# Interface variants of a minibinder against a Mumia F420-dependent oxidoreductase

The starting design was a 78-residue minibinder with two helices set against its target, a TIGR03667 family PPOX class F420-dependent oxidoreductase from Mumia. All structures were predicted, and every effect came from comparing computed interfaces rather than from measurement.

Target: MGPSNPARSVPAPAPPLRSGKDVGGCRPGQGNTMTFDPTSLPSAVVDRLTAESVVWLTTVTADGEPTPTPVWFVWAQGEVWIRSQPGAAKLDHLAAGPHVALNLNSDYAGNEVVVLNGTGEVRDAMPDTVWDTYVAKYARQISGLDFTPDSFADSYSVPLCVTPTRMRHW

Starting design: MSEKEKLSKIEKIFEKMEKSADIKDKTIEELQDLLDILFGVMMMIESVEDEELKKEYMEVQNEYKKIVMKKIEEKKKQ

Predicted structure:
């Protein structure tokens, strides 16, 4: 983007037209280390991750094919938690490689975009506080599917945790 | 849950949604909740092993979503 622009760092230049903002910006000459901290995302992004019902989880097949799937999820302590049925394709993909992406729905014009990149892994258990949040978030849907929280957990028994390492949003 | 239990659960939800009284008197908020439940149905359908039945169930749940969304739009115009 535009580099031989000559002499002036004008105050408050117009933001670039790029498709998003990287959180945790990198400044030249400061060791070139970027540290993404998912616990300090913008409050507008956290509000959406907290309130929205669906995120698109993209996992990658052993052959390298990205496969997006919409799922229920909970944002907690900088992580995204998902429950899966045993034997689901996303579990096979995670066994072959950990790289994932998550995105919320945009509006019609491609605004209101949130994309997280990171790694996903199967966990032995969903922490109790995360499960309580999950039940609170999806109580009506779980009941509407004729589950109790316990029977839902028994059916969707495999917890997944996505640890974001980068975000873009606009 | 077993495949048989999953199919029975999906079909019971579809039967519930065919009742006109369940949708006619719902508020916009209740209709939006129903769309959220239908998303959960779609998650269950995606794991159905019989590919012909999976396709049929996807078409049925898509039709219900269209009906619910049409009703939401009608109520917003009032």
């Amino acid at each position: 983007m535009g580099p031989s622009n000559p002499a002036r760092s004008v105050p408050a230049p117009a933001p670039p037209l790029r498709s998003g903002k990287d959180v945790g910006g990198c400044r030249p000459g400061q060791g070139n280390t970027m540290t993404f901290d998912p616990t300090s995302l913008p409050s507008a992004v956290v509000d959406r991750l907290t309130a929205e019902s669906v995120v698109w989880l993209t996992t990658v097949t052993a052959d390298g094919e990205p496969t997006p799937t919409p799922v229920w999820f909970v944002w907690a302590q900088g992580e995204v938690w998902i429950r899966s049925q045993p034997g689901a394709a996303k579990l096979d993909h995670l066994a072959a490689g950990p790289h994932v992406a998550l995105n919320l729905n945009s509006d019609y014009a491609g605004n209101e975009v949130v994309v997280l990149n990171g790694t996903g892994e199967v966990r032995d258990a969903m922490p109790d506080t995360v499960w309580d949040t999950y039940v609170a978030k999806y109580a009506r849907q779980i009941s509407g599917l004729d589950f109790t929280p316990d029977s839902f957990a028994d059916s969707y028994s495999v917890p997944l945790c996505v640890t974001p390492t980068r975000m873009r949003h606009w | 849950m077993s495949e048989k239990e999953k199919l029975s659960k999906i079909e019971k939800i579809f039967e519930k949604m065919e009742k006109s009284a369940d949708i006619k008197d719902k508020t916009i908020e209740e209709l939006q909740d129903l769309l959220d439940i239908l998303f959960g149905v779609m998650m269950m359908i995606e794991s159905v092993e019989d590919e012909e039945l999976k396709k049929e169930y996807m078409e049925v749940q898509n039709e219900y979503k269209k009906i619910v969304m049409k009703k939401i739009e009608e109520k917003k115009k009032q």

Binder helix 2 supplied most of the interface. Its F39 and M43 covered a hydrophobic patch formed by target V54, P70, V71, W72 and Y156, while I37 and M44 rested on target G144 and F147. Its D33 formed a salt bridge with target R140, D36 lay against target Q141, and S47 hydrogen-bonded to target Q85. Binder M1, together with K9 and I13 of helix 1, met the target's L145–F147 segment.

1. K9R+F39I altered both helices. K9 had hydrogen-bonded to the backbone of target L145 and D146 and leaned on F147, while F39 had covered target V54, P70, V71 and W72. Against the reference (the best design so far, here the start), the pair was predicted to leave a poorer binder. R9 kept the lysine's contacts. I39 reached only target V54 and W72, although binder M42 and M43 took up the vacated positions, so the contacts offered no clear cause.

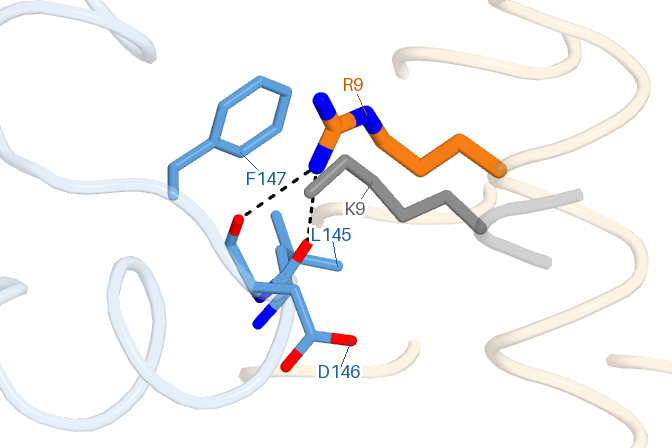
K9R, with the old side chain in gray, the new one in orange, and target L145, D146 and F147 in blue. Only one of the repeated predictions is pictured each time, with dashes for its possible hydrogen bonds; the text follows the consensus of the predictions, so the two can differ.

2. G40S+E46I replaced two helix 2 residues: G40 had grazed target W72 and L145, and E46 had just reached target T69. The variant was expected to bind far more weakly than the reference. No reliable binding pose emerged. There may be no room for a side chain at position 40, though the loss of the glutamate could also have mattered.

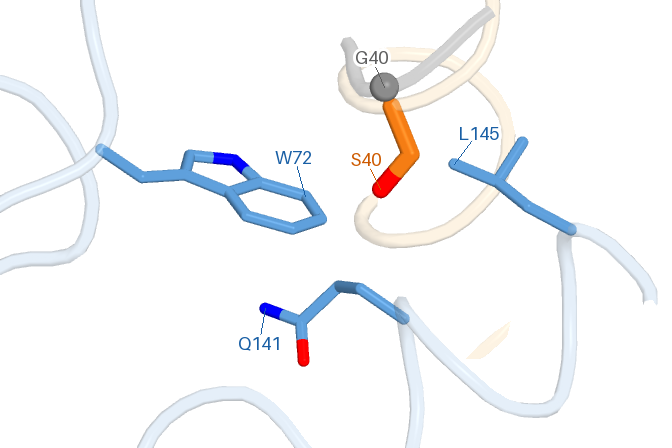
G40S beside target W72, Q141 and L145.

3. E29Y+I37H put two rings on helix 2, where E29 had brushed target R140 and I37 had rested on target G144. Against the target, this made for a much worse predicted binder, which could not be placed with confidence. Removing an acid near an arginine, or pressing a polar ring against the target helix, could account for this.

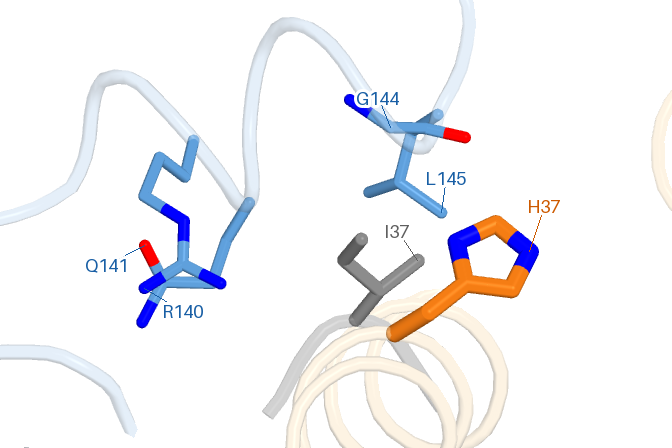
I37H near target R140, Q141, G144 and L145.

4. G40P+M44I changed the helix 2 glycine near target W72 and L145 and the methionine lying on target F147. The predicted effect on affinity was strongly detrimental, and the pose became uncertain. Proline lacks the amide hydrogen that a helix needs and may have distorted this one, although the shorter, branched I44 could have contributed.

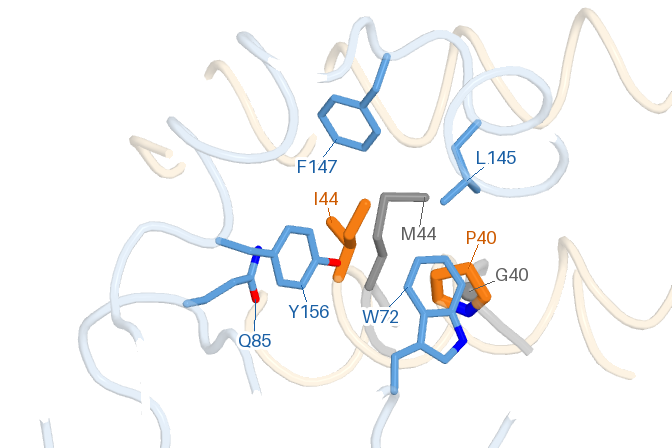
G40P+M44I with target W72, Q85, L145, F147 and Y156.

5. M1I+E46S replaced the N-terminal residue, which had lain against target F147, and the helix 2 glutamate at the edge of target T69. The pair was predicted to leave a poorer binder than the reference. I1 only skimmed target S155, and S46 had no lasting partner. Binder M44 also lost target F147, and binder F39 lost target V71, suggesting that thinner hydrophobic coverage was responsible.

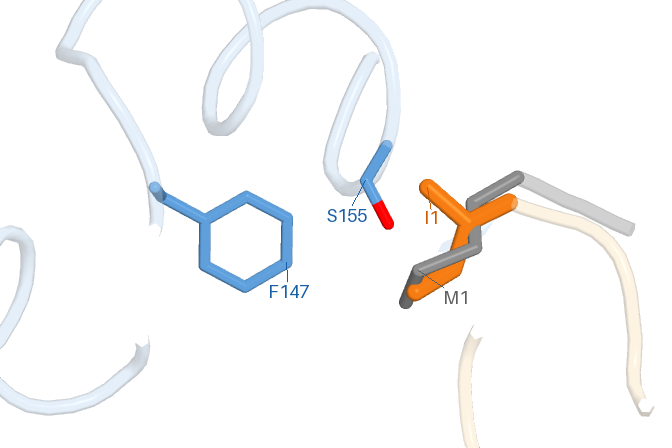
M1I near target F147 and S155.

6. D33L+F39Y replaced the helix 2 aspartate paired with target R140 and added a hydroxyl to the ring covering target V54 and P70–W72. Weaker binding than the reference was expected. The binder shifted, with L33 lying against target R140 and Q141 and Y39 retaining only target V54 and P70. New hydrogen bonds from binder D36 to target S53 and Q141 apparently did not offset the lost salt bridge and ring contacts.

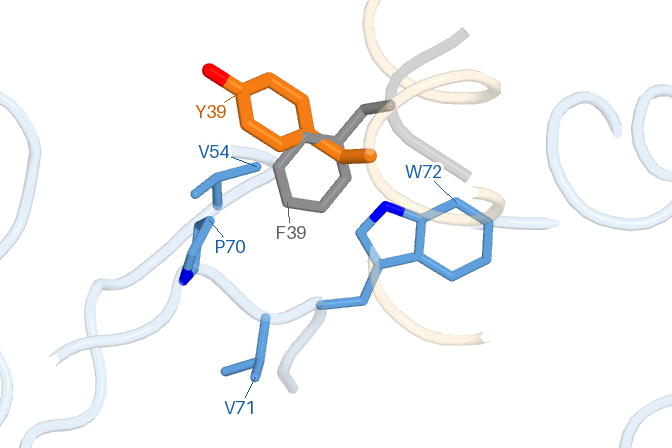
F39Y beside target V54, P70, V71 and W72.

7. F39L+M43Q changed both helix 2 residues on the hydrophobic patch, where F39 had spanned target V54 and P70–W72, and M43 target W72 and Y156. This made for a much worse binder in the prediction. L39 touched only target P70. Q43 hydrogen-bonded to that proline's backbone and kept target Y156. Neither still covered target W72, a likely cost given its large nonpolar surface.

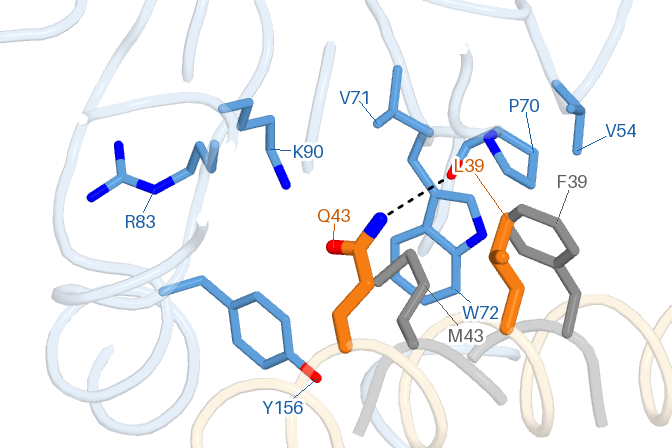
F39L+M43Q among target V54, P70, V71, W72 and Y156.

8. K26L+F39I combined a replacement at a loop lysine, which had no stable target contact, with one at the helix 2 ring on target V54 and P70–W72. The predicted effect on affinity was beneficial, and the variant became the reference. I39 sat on target P70, V71 and W72, while L26 stayed clear of the target. Binder D36 gained a hydrogen bond to target S53 and a backbone hydrogen bond with target W72. The helix may have settled more favorably, but F39I had also appeared in variant 1 and could not take the credit alone.

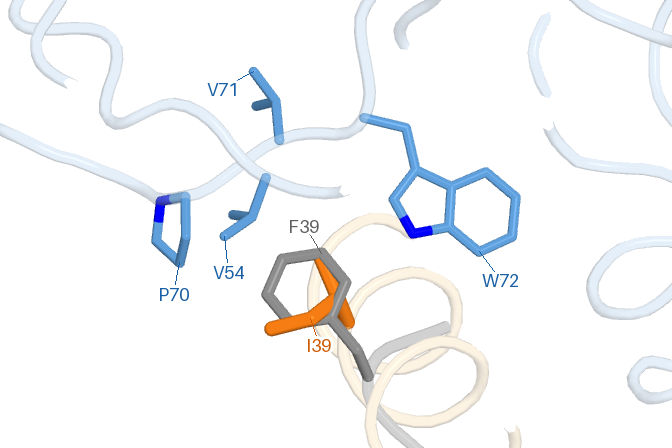
F39I with target V54, P70, V71 and W72.

9. M44F+S47N enlarged two helix 2 residues. In the reference, M44 had contacted target Q85, F147 and Y156, and S47 target Q85 and A88. The pair was predicted to leave a far poorer binder. N47 hydrogen-bonded to target Q85 but lost A88, and F44 no longer reached target Q85. Binder D36 lost its bond with target W72, and binder I37 left target L145. Although other contacts formed, the added bulk may have unseated the helix.

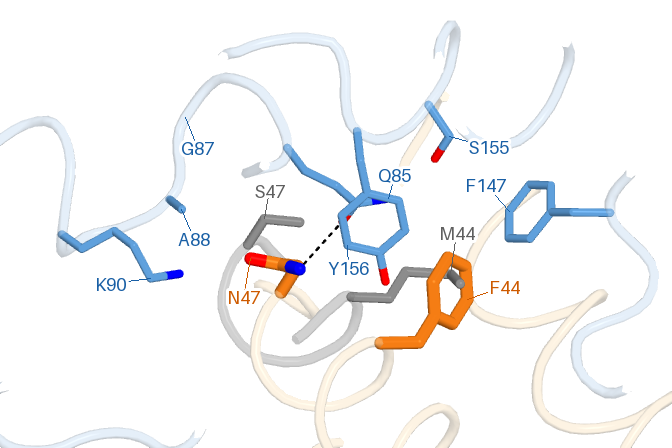
M44F+S47N near target Q85, A88, F147 and Y156.

10. A21L+M42I replaced a helix 1 alanine without a regular target partner and a helix 2 methionine resting on target P70. The variant was expected to bind more strongly than the reference and took its place. I42 kept target P70, and L21 remained outside the interface. Binder E46 gained a hydrogen bond to target T69, and binder D33 packed against target R140. Better packing within the binder may have positioned helix 2, though neither replacement was tested alone.

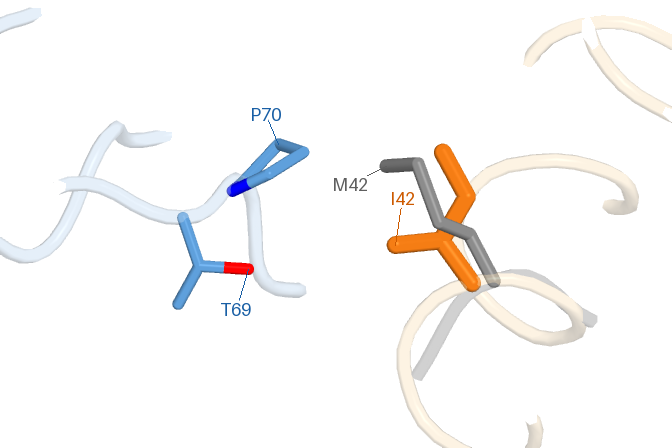
M42I beside target T69 and P70.

11. M1T+I39W changed the terminal methionine on target F147 and the helix 2 isoleucine, which by then touched target V54, P70, V71 and W72. Against the target, this made for a far worse modelled binder. T1 made no persistent contact, and W39 reached target W56 while giving up V71 and W72. Binder D36 also lost its bond with target W72. The indole was probably too large to sit where isoleucine had.

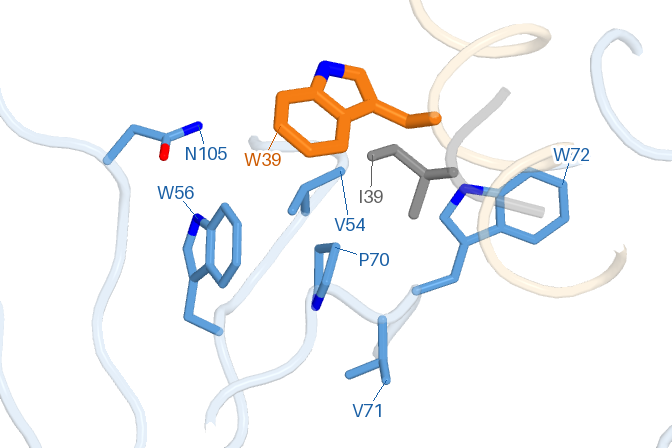
I39W among target V54, W56, P70, V71 and W72.

12. E3D+K9R conserved both charges on helix 1. E3 had lacked a stable target contact, whereas K9 had bonded to the backbone of target L145 and D146 and lain against D146 and F147. No appreciable effect on affinity was expected, and the reference was retained. D3 stayed off the target, and R9 lost only the packing against target D146. Arginine could apparently donate the same hydrogen bonds as lysine.

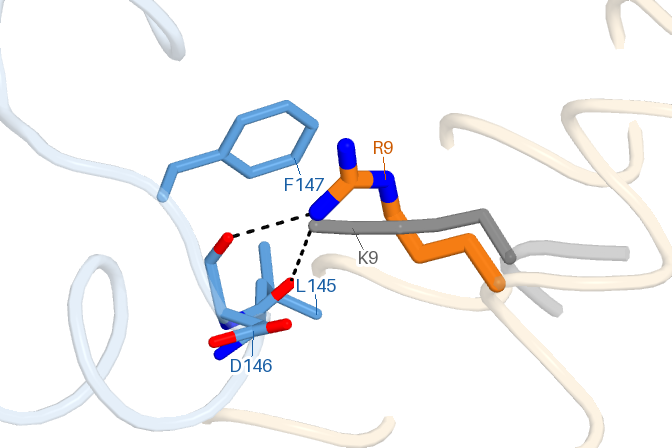
K9R beside target L145, D146 and F147.

13. K9W+M43F put aromatic rings in place of the helix 1 lysine on target L145–F147 and the helix 2 methionine on target V71, W72 and Y156. The pair was predicted to leave a much poorer binder than the reference, with no dependable pose. Tryptophan probably could not reproduce the lysine's bonds to the backbone, and a rigid ring may have fitted less well than flexible methionine.

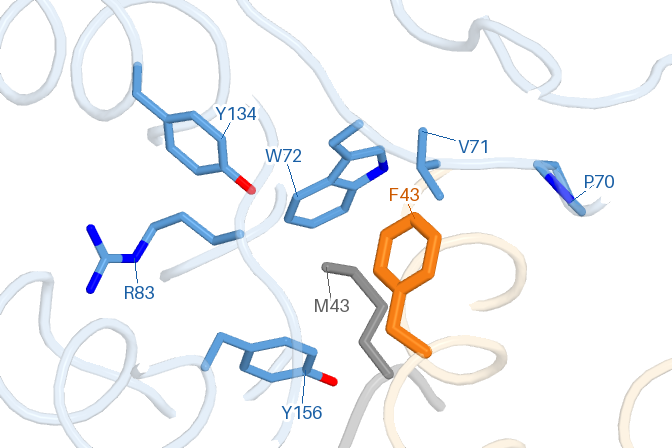
M43F with target P70, V71, W72, R83, Y134 and Y156.

14. K6T+I39K replaced a helix 1 lysine in slight contact with target Q85 and the helix 2 isoleucine on target V54 and P70–W72. The variant was expected to show far weaker binding than the reference. Its placement was unresolved. Burying a charge on the hydrophobic patch was the likelier cause, although K6T was not excluded.

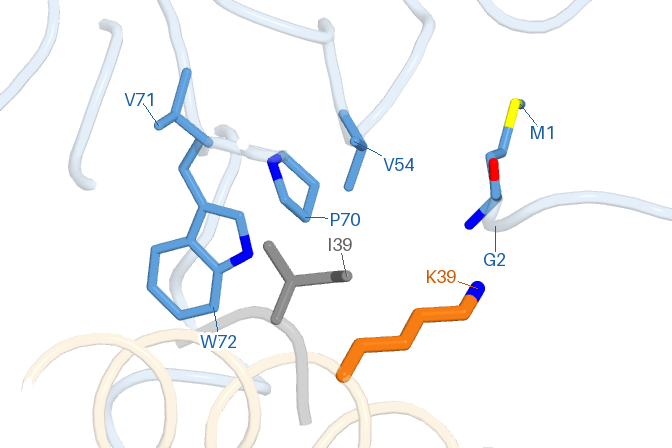
I39K near target V54, P70, V71 and W72.

15. T27N+I45L changed a loop residue and a helix 2 residue, neither in sustained contact with the target. This made for a better predicted binder, which became the reference. N27 and L45 also stayed off the target, but binder K6 gained a hydrogen bond to target Q85. The benefit was presumably indirect, and the contacts did not reveal how it arose.

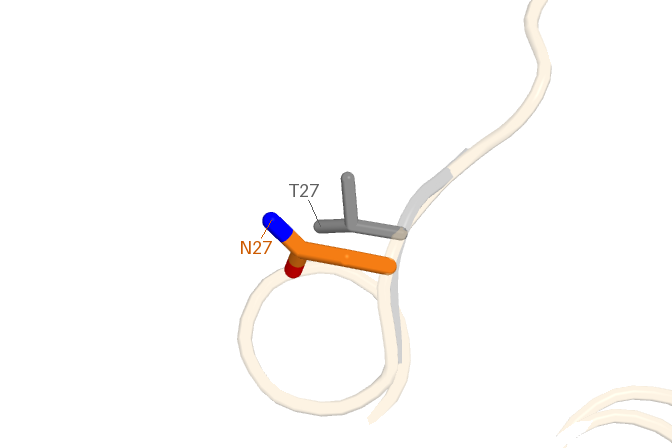
T27N, with no target residue close enough to be drawn.

16. K9W+G40W placed a tryptophan on each helix. K9 had held target L145–F147, including a salt bridge to D146, and the G40 backbone had hydrogen-bonded to target Y156. The predicted effect on affinity was severely detrimental, and no trustworthy pose was obtained. Bulk at position 40 may have blocked the close approach of helix 2, while K9W removed a charged anchor.

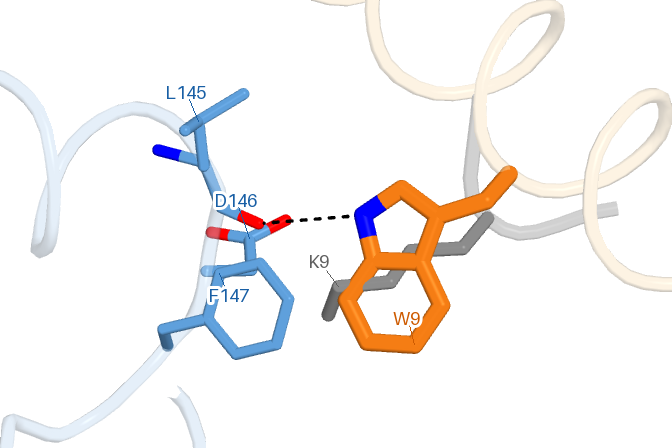
K9W near target L145, D146 and F147.

The best design overall was variant 15, carrying A21L+K26L+T27N+F39I+M42I+I45L. Its interface was modelled with confidence, and it was predicted to bind far better than the start.

Final design: MSEKEKLSKIEKIFEKMEKSLDIKDLNIEELQDLLDILIGVIMMLESVEDEELKKEYMEVQNEYKKIVMKKIEEKKKQ

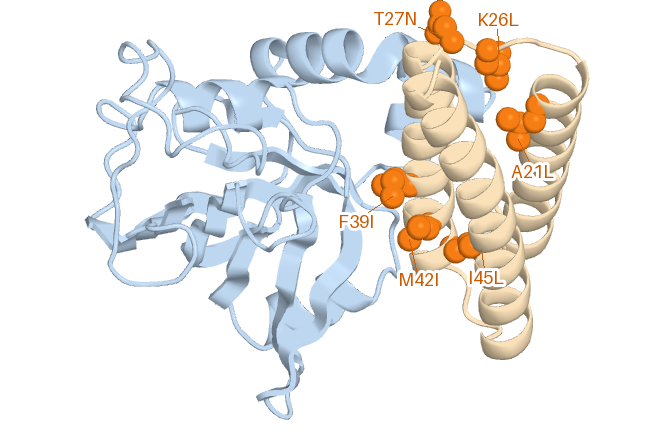
The final complex, with the target in pale blue, the binder in pale orange, and side chains that differ from the start as orange spheres.

The predictions favored a helix lying close against target V54, P70–W72, F147 and Y156, with medium-sized nonpolar side chains: isoleucine at binder 37, 39 and 42, and methionine at 43 and 44, around a glycine at 40. Polar contacts framed this core. Binder E29 and D33 paired with target R140, D36 with target S53 and Q141, E46 with target T69 and K90, and K6 and S47 with target Q85. The target's L145–F147 segment suited lysine or arginine at binder 9, flanked by nonpolar M1 and I13. Positions outside the interface also merited attention, since every predicted improvement included at least one.

The predictions disfavored variants that replaced binder G40, put tyrosine, tryptophan or lysine at 39, introduced rings at 9, 37, 43 or 44, made 43 polar, or removed M1 or the acids at 29, 33 and 46. Because all replacements came in pairs, these single-position preferences remained inferences.